The target is the sulfurtransferase complex subunit TusB from Microbulbifer.

Target sequence: MTLHIVSKSPYTSSALKECLGAFAQDDSLLLIEDGVYALRHEALETVPSTQIFCLEEDVAARGQQKLAANMDRVEMIDDARWVQLCTQHQPIVSWFR

Starting antibody Fv, numbered sequentially along each chain, with H: marking heavy-chain residues, L: light-chain residues and no prefix the target's: VH: QVQLQESGPGLVKPSETLSLTCTVSGFSVDYMQVHWVRQAPGKGLEWLGVINYEGDTKYNTPFTSRLTISVDTSKNQFSLKLSSVTAADTAVYYCARRHTNALAHWGQGTLVTVSS VL: EIVLTQSPDFQSVTPKEKVTITCRASQSVRDNLHWYQQKPDQSPKLLIKHAMLLASGIPSRFSGSGSGTDFTLTINSLEAEDAATYYCQQHDDYPLTFGQGTKLEIK

Folding the sequences together gives this model.
Amino acid sequence: MTLHIVSKSPYTSSALKECLGAFAQDDSLLLIEDGVYALRHEALETVPSTQIFCLEEDVAARGQQKLAANMDRVEMIDDARWVQLCTQHQPIVSWFR
Amino acid sequence: QVQLQESGPGLVKPSETLSLTCTVSGFSVDYMQVHWVRQAPGKGLEWLGVINYEGDTKYNTPFTSRLTISVDTSKNQFSLKLSSVTAADTAVYYCARRHTNALAHWGQGTLVTVSS
Amino acid sequence: EIVLTQSPDFQSVTPKEKVTITCRASQSVRDNLHWYQQKPDQSPKLLIKHAMLLASGIPSRFSGSGSGTDFTLTINSLEAEDAATYYCQQHDDYPLTFGQGTKLEIK
Repeated sequence: MTLHIVSKSPYTSSALKECLGAFAQDDSLLLIEDGVYALRHEALETVPSTQIFCLEEDVAARGQQKLAANMDRVEMIDDARWVQLCTQHQPIVSWFR
Repeated sequence: QVQLQESGPGLVKPSETLSLTCTVSGFSVDYMQVHWVRQAPGKGLEWLGVINYEGDTKYNTPFTSRLTISVDTSKNQFSLKLSSVTAADTAVYYCARRHTNALAHWGQGTLVTVSS
Repeated sequence: EIVLTQSPDFQSVTPKEKVTITCRASQSVRDNLHWYQQKPDQSPKLLIKHAMLLASGIPSRFSGSGSGTDFTLTINSLEAEDAATYYCQQHDDYPLTFGQGTKLEIK
């Protein structure tokens, strides 16, 4: 089970598209930095519910808190939860282009 | 620092409507998902429902016909109404904020007694 | 609806002893299982989130383990202030459900 970390906006980068092209059924998606702008993107509908995570610090810094708070299929996480996710997945792949 | 405080009448007559408020301080309700949980005297915890700041709700099945949860963003408050109450609705009522998918912040609770 | 069954319902324990409480889910809740402590006349307090992560300010004598359907809360060296009722709670699917509670008393 792979943890995919996307750090670029789907509106300025192909990182999310490339990530989803490699995404297996049991994989998880973590949105950090500008990747949190993907919360609005229709491509996320292809990811099973409860497998989408976003870093709350980055969500807040980018004004996405209202959207993220309304999405039951997305879990906002802190650093401790991020570490836990990393221990539950192998490999961990970063998408940043 | 998020603080939640429930308030309500304490005593409600059978068949009437129980009305509670959850007042939030230290955080905007615009960024909150709030859950209501109750506990009958000497009993366990029972989840009633959830609301987000847009007013979208989900209710526990036994309460779908009697329960209304709402939000007033101008007052930074959530509200609960439970209609047609009976003695079985006597409980301490809590509001709690979801954070990292856990109920991380709880109000102190308010006891509501249903009695004639 | 996901049913959570705790064991034991009640335990009378001596200070400094190790205490283990179990929670079994009727179906997998993955790691979406939380533990709460409720002292008499107080609101519940988040103790452990996601099966094993200590909440802020919780002493290290508390620990959690498990995933899927079987979960354990451990208190490694019980203190008198740990006399409380403990609840597990899942948020893997609505409705959210709690275990029936485990009451710990000090001998």

All structures and effects on binding described here come from computed models of the complex, and none is measured.

Is L:R30T expected to enhance or reduce affinity? It is expected to reduce it. In the starting design, L:R30 in CDR-L1 lies against target T50 and hydrogen bonds to both its side chain and its backbone. Threonine keeps no stable contact with the target, probably because it is too short to span the gap that arginine crosses. The starting design remains the best so far.

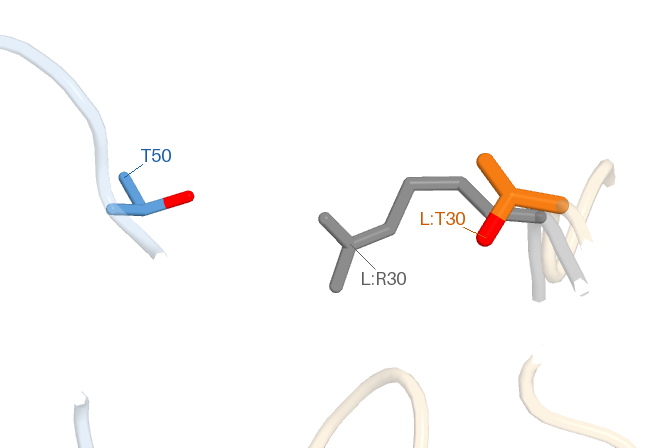
L:R30T is shown near target T50, with the old side chain in gray, the new one in orange and the target in blue. In every panel, a dashed line is a polar contact in that particular model; the description keeps to bonds found in a majority of the models.

In what direction, if any, would L:R30Y move binding to the target? Downward, according to the prediction. Tyrosine is longer than threonine and can also form hydrogen bonds, yet it too loses the contacts with T50 and finds no replacement. This suggests that a rigid ring cannot follow the path of the flexible arginine. The change is dropped.

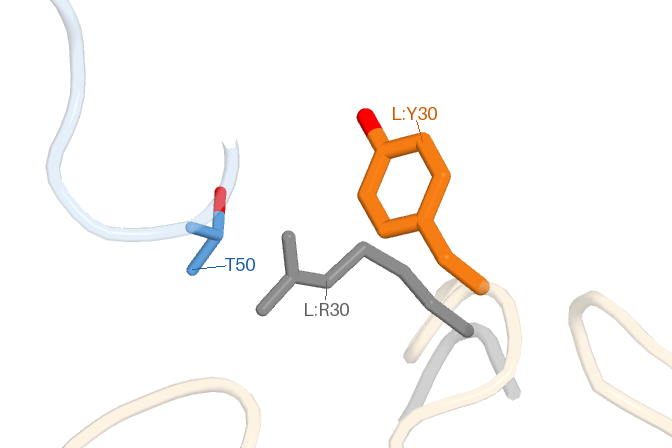
L:R30Y is shown near target T50.

Does L:D31S sacrifice binding strength? No, predicted strength is preserved. The aspartate in CDR-L1 forms a salt bridge with target R81 and a hydrogen bond with Q88. Serine gives up the charge but hydrogen bonds to both partners, so a small polar group may be enough here. With nothing gained, L:D31 stays.

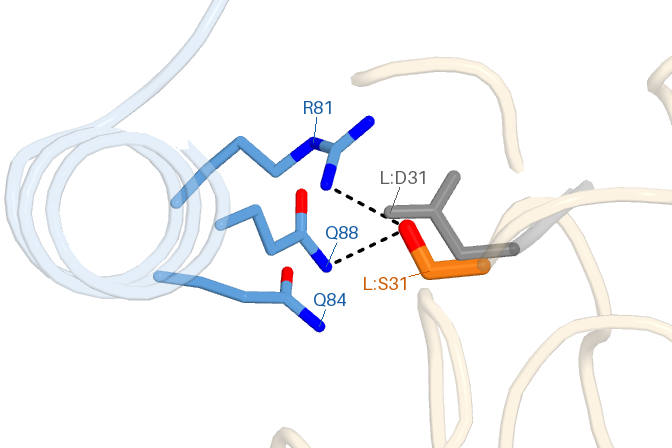
L:D31S is shown with target R81, Q84 and Q88.

Is the L:N32Y variant likely to gain or lose affinity for the target? It is predicted to gain. The asparagine in CDR-L1 only grazes target E75 and R81. Tyrosine rests against E75 and hydrogen bonds to Q51, E75 and R81, so its longer reach appears to engage a polar patch that asparagine largely misses. The gain comes even though H:Q33 loses its hydrogen bond to target D72 and L:R30 loses those to T50. This variant becomes the best design so far.

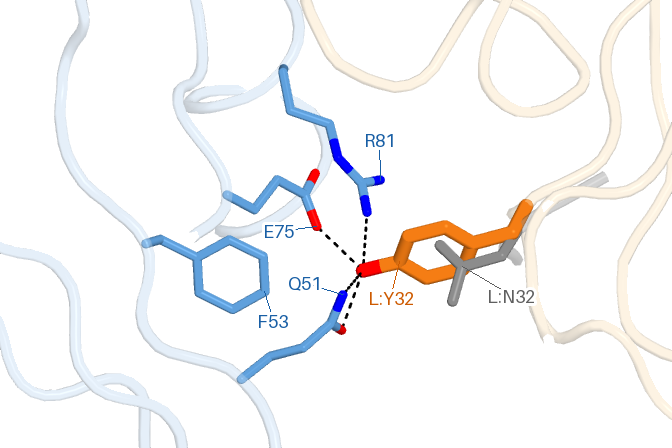
L:N32Y is shown with target Q51, F53, E75 and R81.

Is the H:N101D variant worth synthesizing if the goal is tighter binding? Probably not, as predicted binding looks unchanged. H:N101 in CDR-H3 sits against target E75 and hydrogen bonds to it. Aspartate lacks the amide donor and brings a negative charge close to that glutamate. A new hydrogen bond from L:H50 to E75 may offset the repulsion. The asparagine is kept.

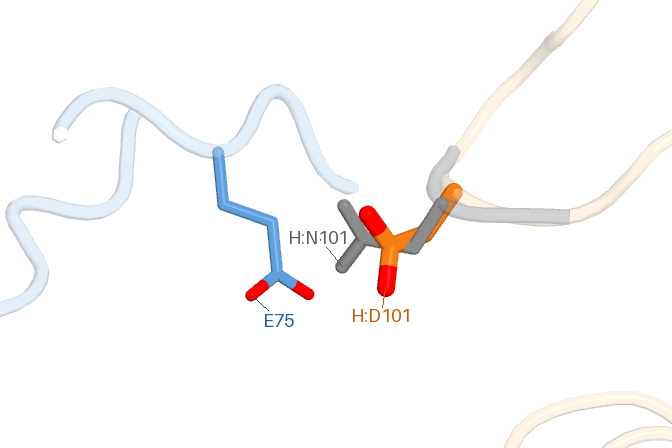
H:N101D is shown beside target E75.

Is H:Y53H expected to enhance or reduce affinity? It is expected to do neither. The tyrosine in CDR-H2 leans on target N70. Histidine keeps that contact, adds a hydrogen bond to N70 and also meets K66. The contacts do not explain why these additions bring no benefit, and the change is not carried forward.

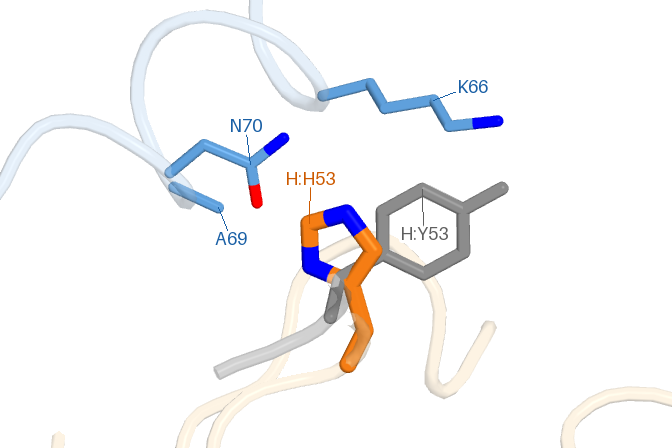
H:Y53H is shown with target K66, A69 and N70.

In what direction, if any, would H:T100L move binding? Upward, in the model. The threonine in CDR-H3 only brushes target E56, M76 and D78, whereas leucine fits closely against these residues and I77. The larger nonpolar side chain probably fills space that threonine leaves open. Even acidic residues have carbon atoms that a leucine can cover. H:T100L joins L:N32Y in the best design so far.

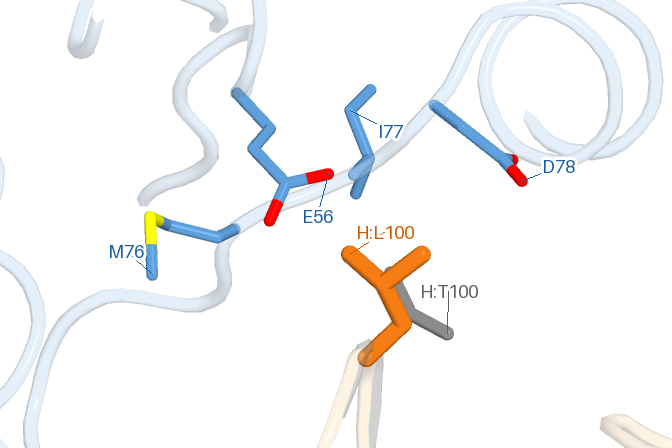
H:T100L is shown with target E56, M76, I77 and D78.

Does L:L53A sacrifice binding strength? Yes, predicted strength falls. The leucine in CDR-L2 covers A80, R81 and Q84 on a target helix, while alanine makes only a glancing contact with Q84. L:D31 also loses a hydrogen bond to Q84, and a new one between H:Y53 and target N70 does not appear to compensate. A methyl group seems too small for this stretch of helix, and the leucine stays.

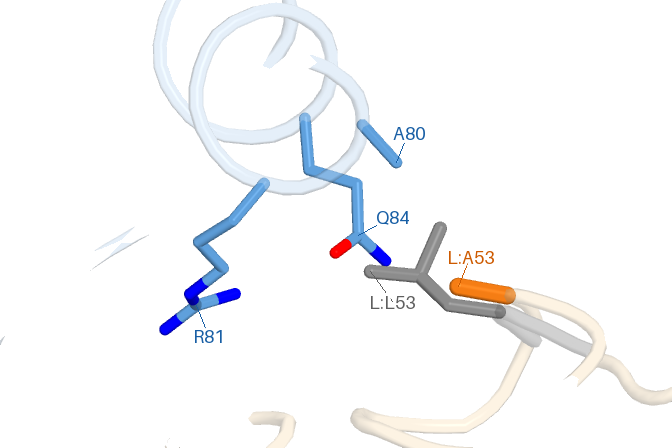
L:L53A is shown with target A80, R81 and Q84.

Is the H:Y53S variant likely to gain or lose affinity? A gain is predicted. In the best design so far, the tyrosine now only skims target N70. Serine hydrogen bonds to N70 through both its side chain and its backbone, and neighboring H:N52 gains a hydrogen bond and close contact with the same residue. Removing the bulky ring plausibly lets CDR-H2 settle against this target loop. The change is carried forward with L:N32Y/H:T100L.

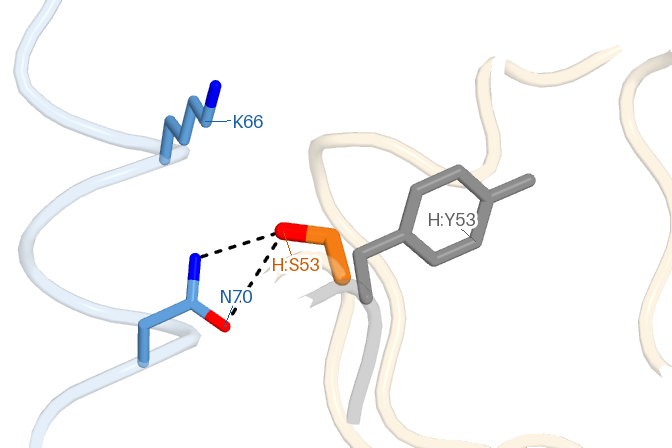
H:Y53S is shown with target K66 and N70.

Is the L:R30G variant worth making for tighter binding? Probably not, since computed binding stays about the same. L:R30 lost its hydrogen bonds to T50 when L:Y32 arrived and now has only a faint contact with target Q51. Glycine makes no lasting contact, and the hydrogen bonds from L:D31 to Q84 and from L:Y32 to Q51 disappear without evident cost. Unlike in the earlier rounds, the arginine seems to have little left to contribute, though it is retained.

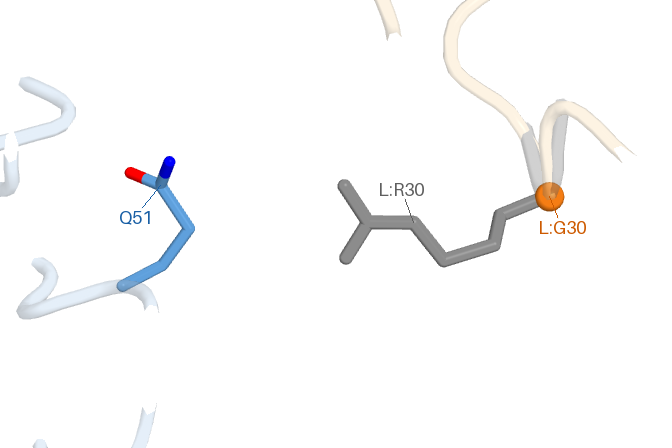
L:R30G is shown near target Q51.

Is H:S53R expected to enhance or reduce affinity? It is expected to reduce it. Arginine gives up the serine's hydrogen bonds to target N70 and finds no stable partner. H:N52 also loses its close fit against N70, and H:K58 loses its salt bridge with target D72. A long, charged side chain here seems to unsettle the surrounding CDR-H2 contacts, and the serine remains.

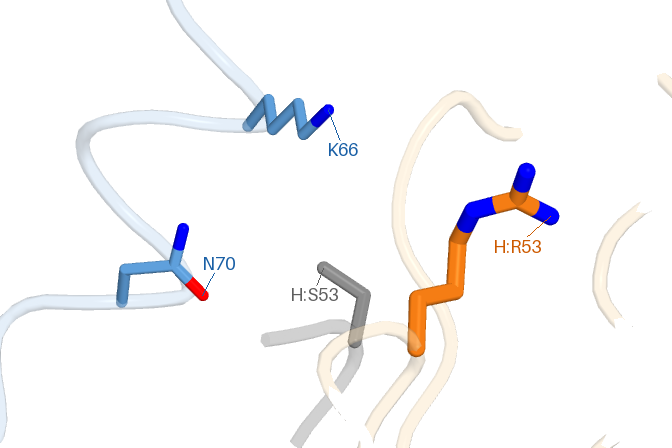
H:S53R is shown with target K66 and N70.

In what direction, if any, would L:L53I move binding? In neither, as predicted binding stays put. Isoleucine covers target A80, R81 and Q84 as leucine does, which suggests that either branched aliphatic side chain of this size suits the helix surface. The hydrogen bond from L:Y32 to Q51 is lost with no clear penalty. The design keeps leucine.

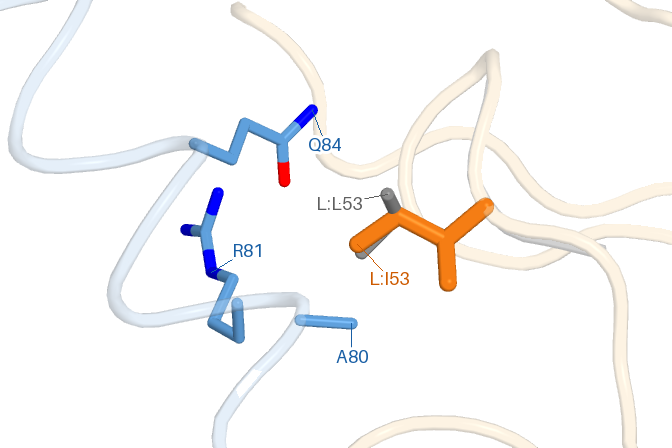
L:L53I is shown with target A80, R81 and Q84.

Does H:N101R sacrifice binding strength? No, modeled strength is preserved. Arginine stays against target E75 and replaces the asparagine's hydrogen bond with a salt bridge. Elsewhere, H:Q33 regains its hydrogen bond to D72, while those from L:D31 to Q84 and from L:Y32 to Q51 are lost. Since neutral, negative and positive side chains all fare alike, charge at this position does not seem decisive. The change is set aside.

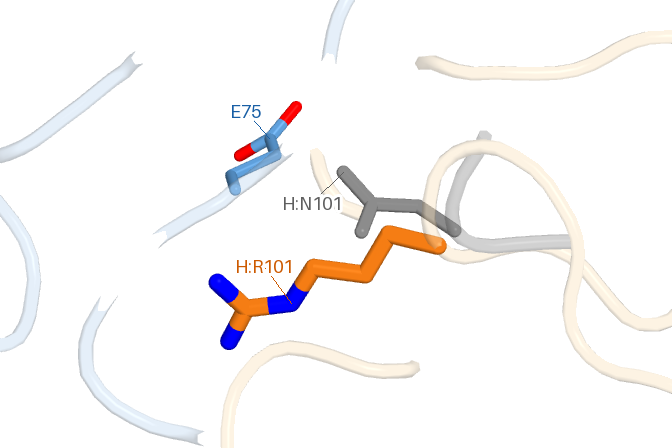
H:N101R is shown beside target E75.

Is the L:M52S variant likely to gain or lose affinity? Likely neither, as predicted affinity holds. The methionine in CDR-L2 hardly reaches target Q84. Serine forms a hydrogen bond with it, but L:D31 loses its own bond to that residue. Q84 may simply be trading partners, and the methionine is kept.

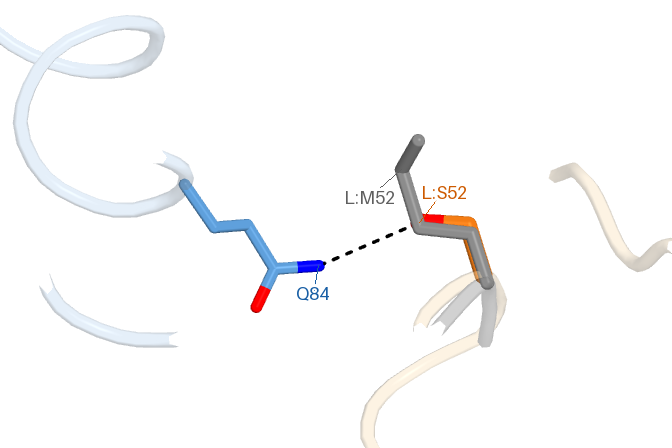
L:M52S is shown beside target Q84.

Is the H:D30T variant worth synthesizing for tighter binding? Probably not, because binding looks unchanged in the prediction. This CDR-H1 aspartate forms a salt bridge with target K66 in the starting design, but by this round it has only marginal contact with K66 and N70. Threonine is just as peripheral, which probably explains the lack of effect. H:D30 stays.

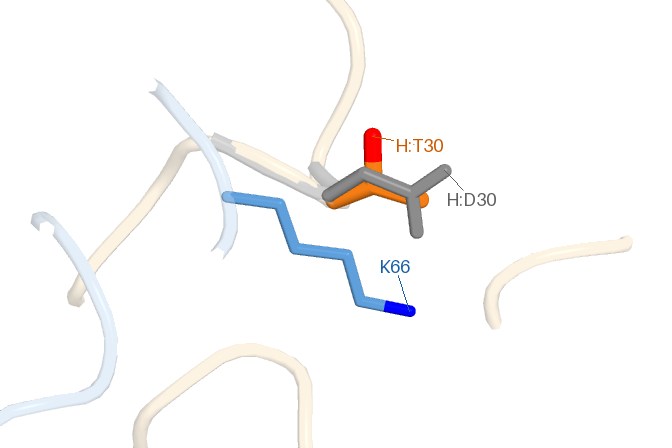
H:D30T is shown near target K66.

Is L:L53F expected to enhance or reduce affinity? It is expected to reduce it. Phenylalanine keeps the leucine's contacts with target A80 and Q84 but loses R81, and the backbone hydrogen bond from L:H50 to Q84 also goes. Taken with alanine and isoleucine, this suggests that size and shape both matter, with a flat ring fitting the helix less well than a medium branched chain. The change is dropped.

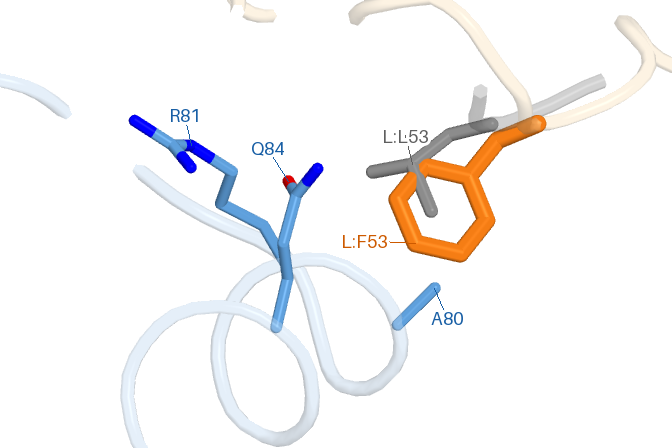
L:L53F is shown with target A80, R81 and Q84.

In what direction, if any, would L:R30K move binding? It is predicted to stay where it is. Lysine preserves the positive charge but loses the arginine's light touch on target Q51, and L:D31 no longer hydrogen bonds to Q84. As with glycine, the result suggests that this position now matters little. The arginine remains.

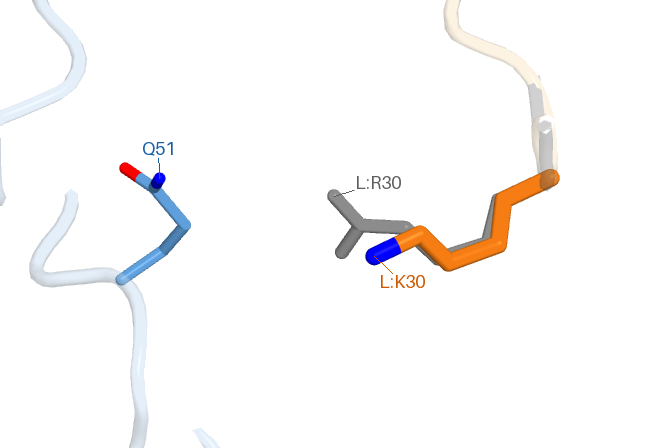
L:R30K is shown near target Q51.

Does H:Y31T sacrifice binding strength? No, computed strength is preserved. The tyrosine in CDR-H1 lies against Q65 and K66 on a target helix, and the smaller threonine meets the same residues. The aromatic ring therefore seems dispensable, but replacing it brings no gain and the change is not adopted.

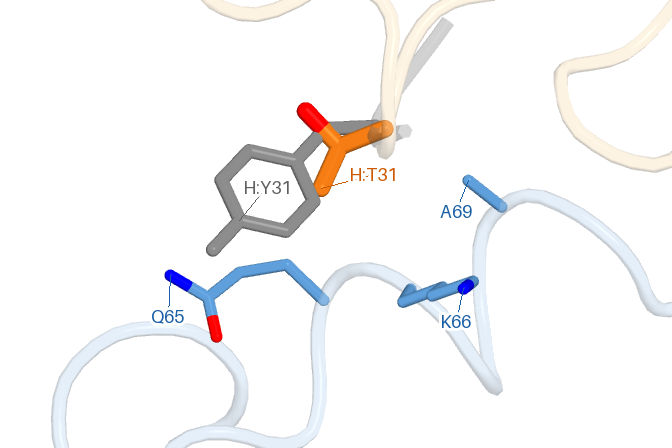
H:Y31T is shown with target Q65, K66 and A69.

The best design overall carries L:N32Y/H:T100L/H:Y53S. It is predicted to bind far better than the starting design, and its interface is modeled with confidence.

Its sequence is: VH: QVQLQESGPGLVKPSETLSLTCTVSGFSVDYMQVHWVRQAPGKGLEWLGVINSEGDTKYNTPFTSRLTISVDTSKNQFSLKLSSVTAADTAVYYCARRHLNALAHWGQGTLVTVSS VL: EIVLTQSPDFQSVTPKEKVTITCRASQSVRDYLHWYQQKPDQSPKLLIKHAMLLASGIPSRFSGSGSGTDFTLTINSLEAEDAATYYCQQHDDYPLTFGQGTKLEIK

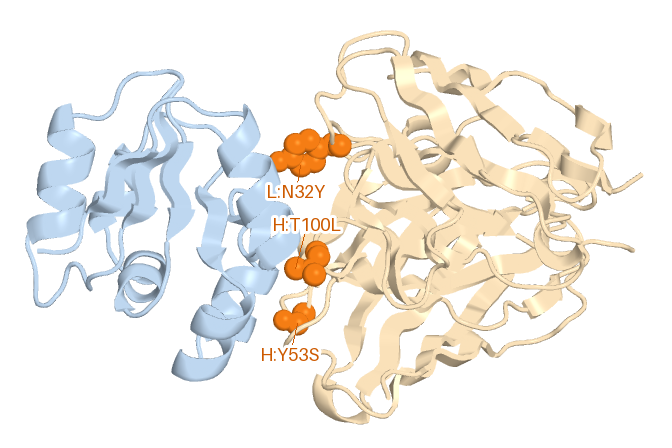
The whole final complex is shown with the target in pale blue, the binder in pale orange and the side chains that differ from the start as orange spheres.

Against TusB, the predictions favor side chains whose size matches the space in front of them. They favor a tyrosine at L:32 that reaches target E75 and R81, a leucine at H:100 that covers E56 and the stretch from M76 to D78, and a small polar serine at H:53 that holds N70 together with H:N52. At L:53, they favor leucine or isoleucine against A80, R81 and Q84.

Around these positions, the modeled interface includes salt bridges from H:K58 to D72, L:K49 to D78 and L:D31 to R81, along with hydrogen bonds from H:H99 to E56, H:N101 to E75 and L:H50 to Q84. The substitutions tried at H:30, H:31, H:101, L:31 and L:52 are tolerated without improving predicted binding, so a new hydrogen bond or salt bridge is no guarantee of a gain.

The predictions disfavor alanine or phenylalanine at L:53 and arginine at H:53. They also disfavor replacing L:R30 while it holds target T50, although glycine and lysine are tolerated in a design that no longer makes that contact.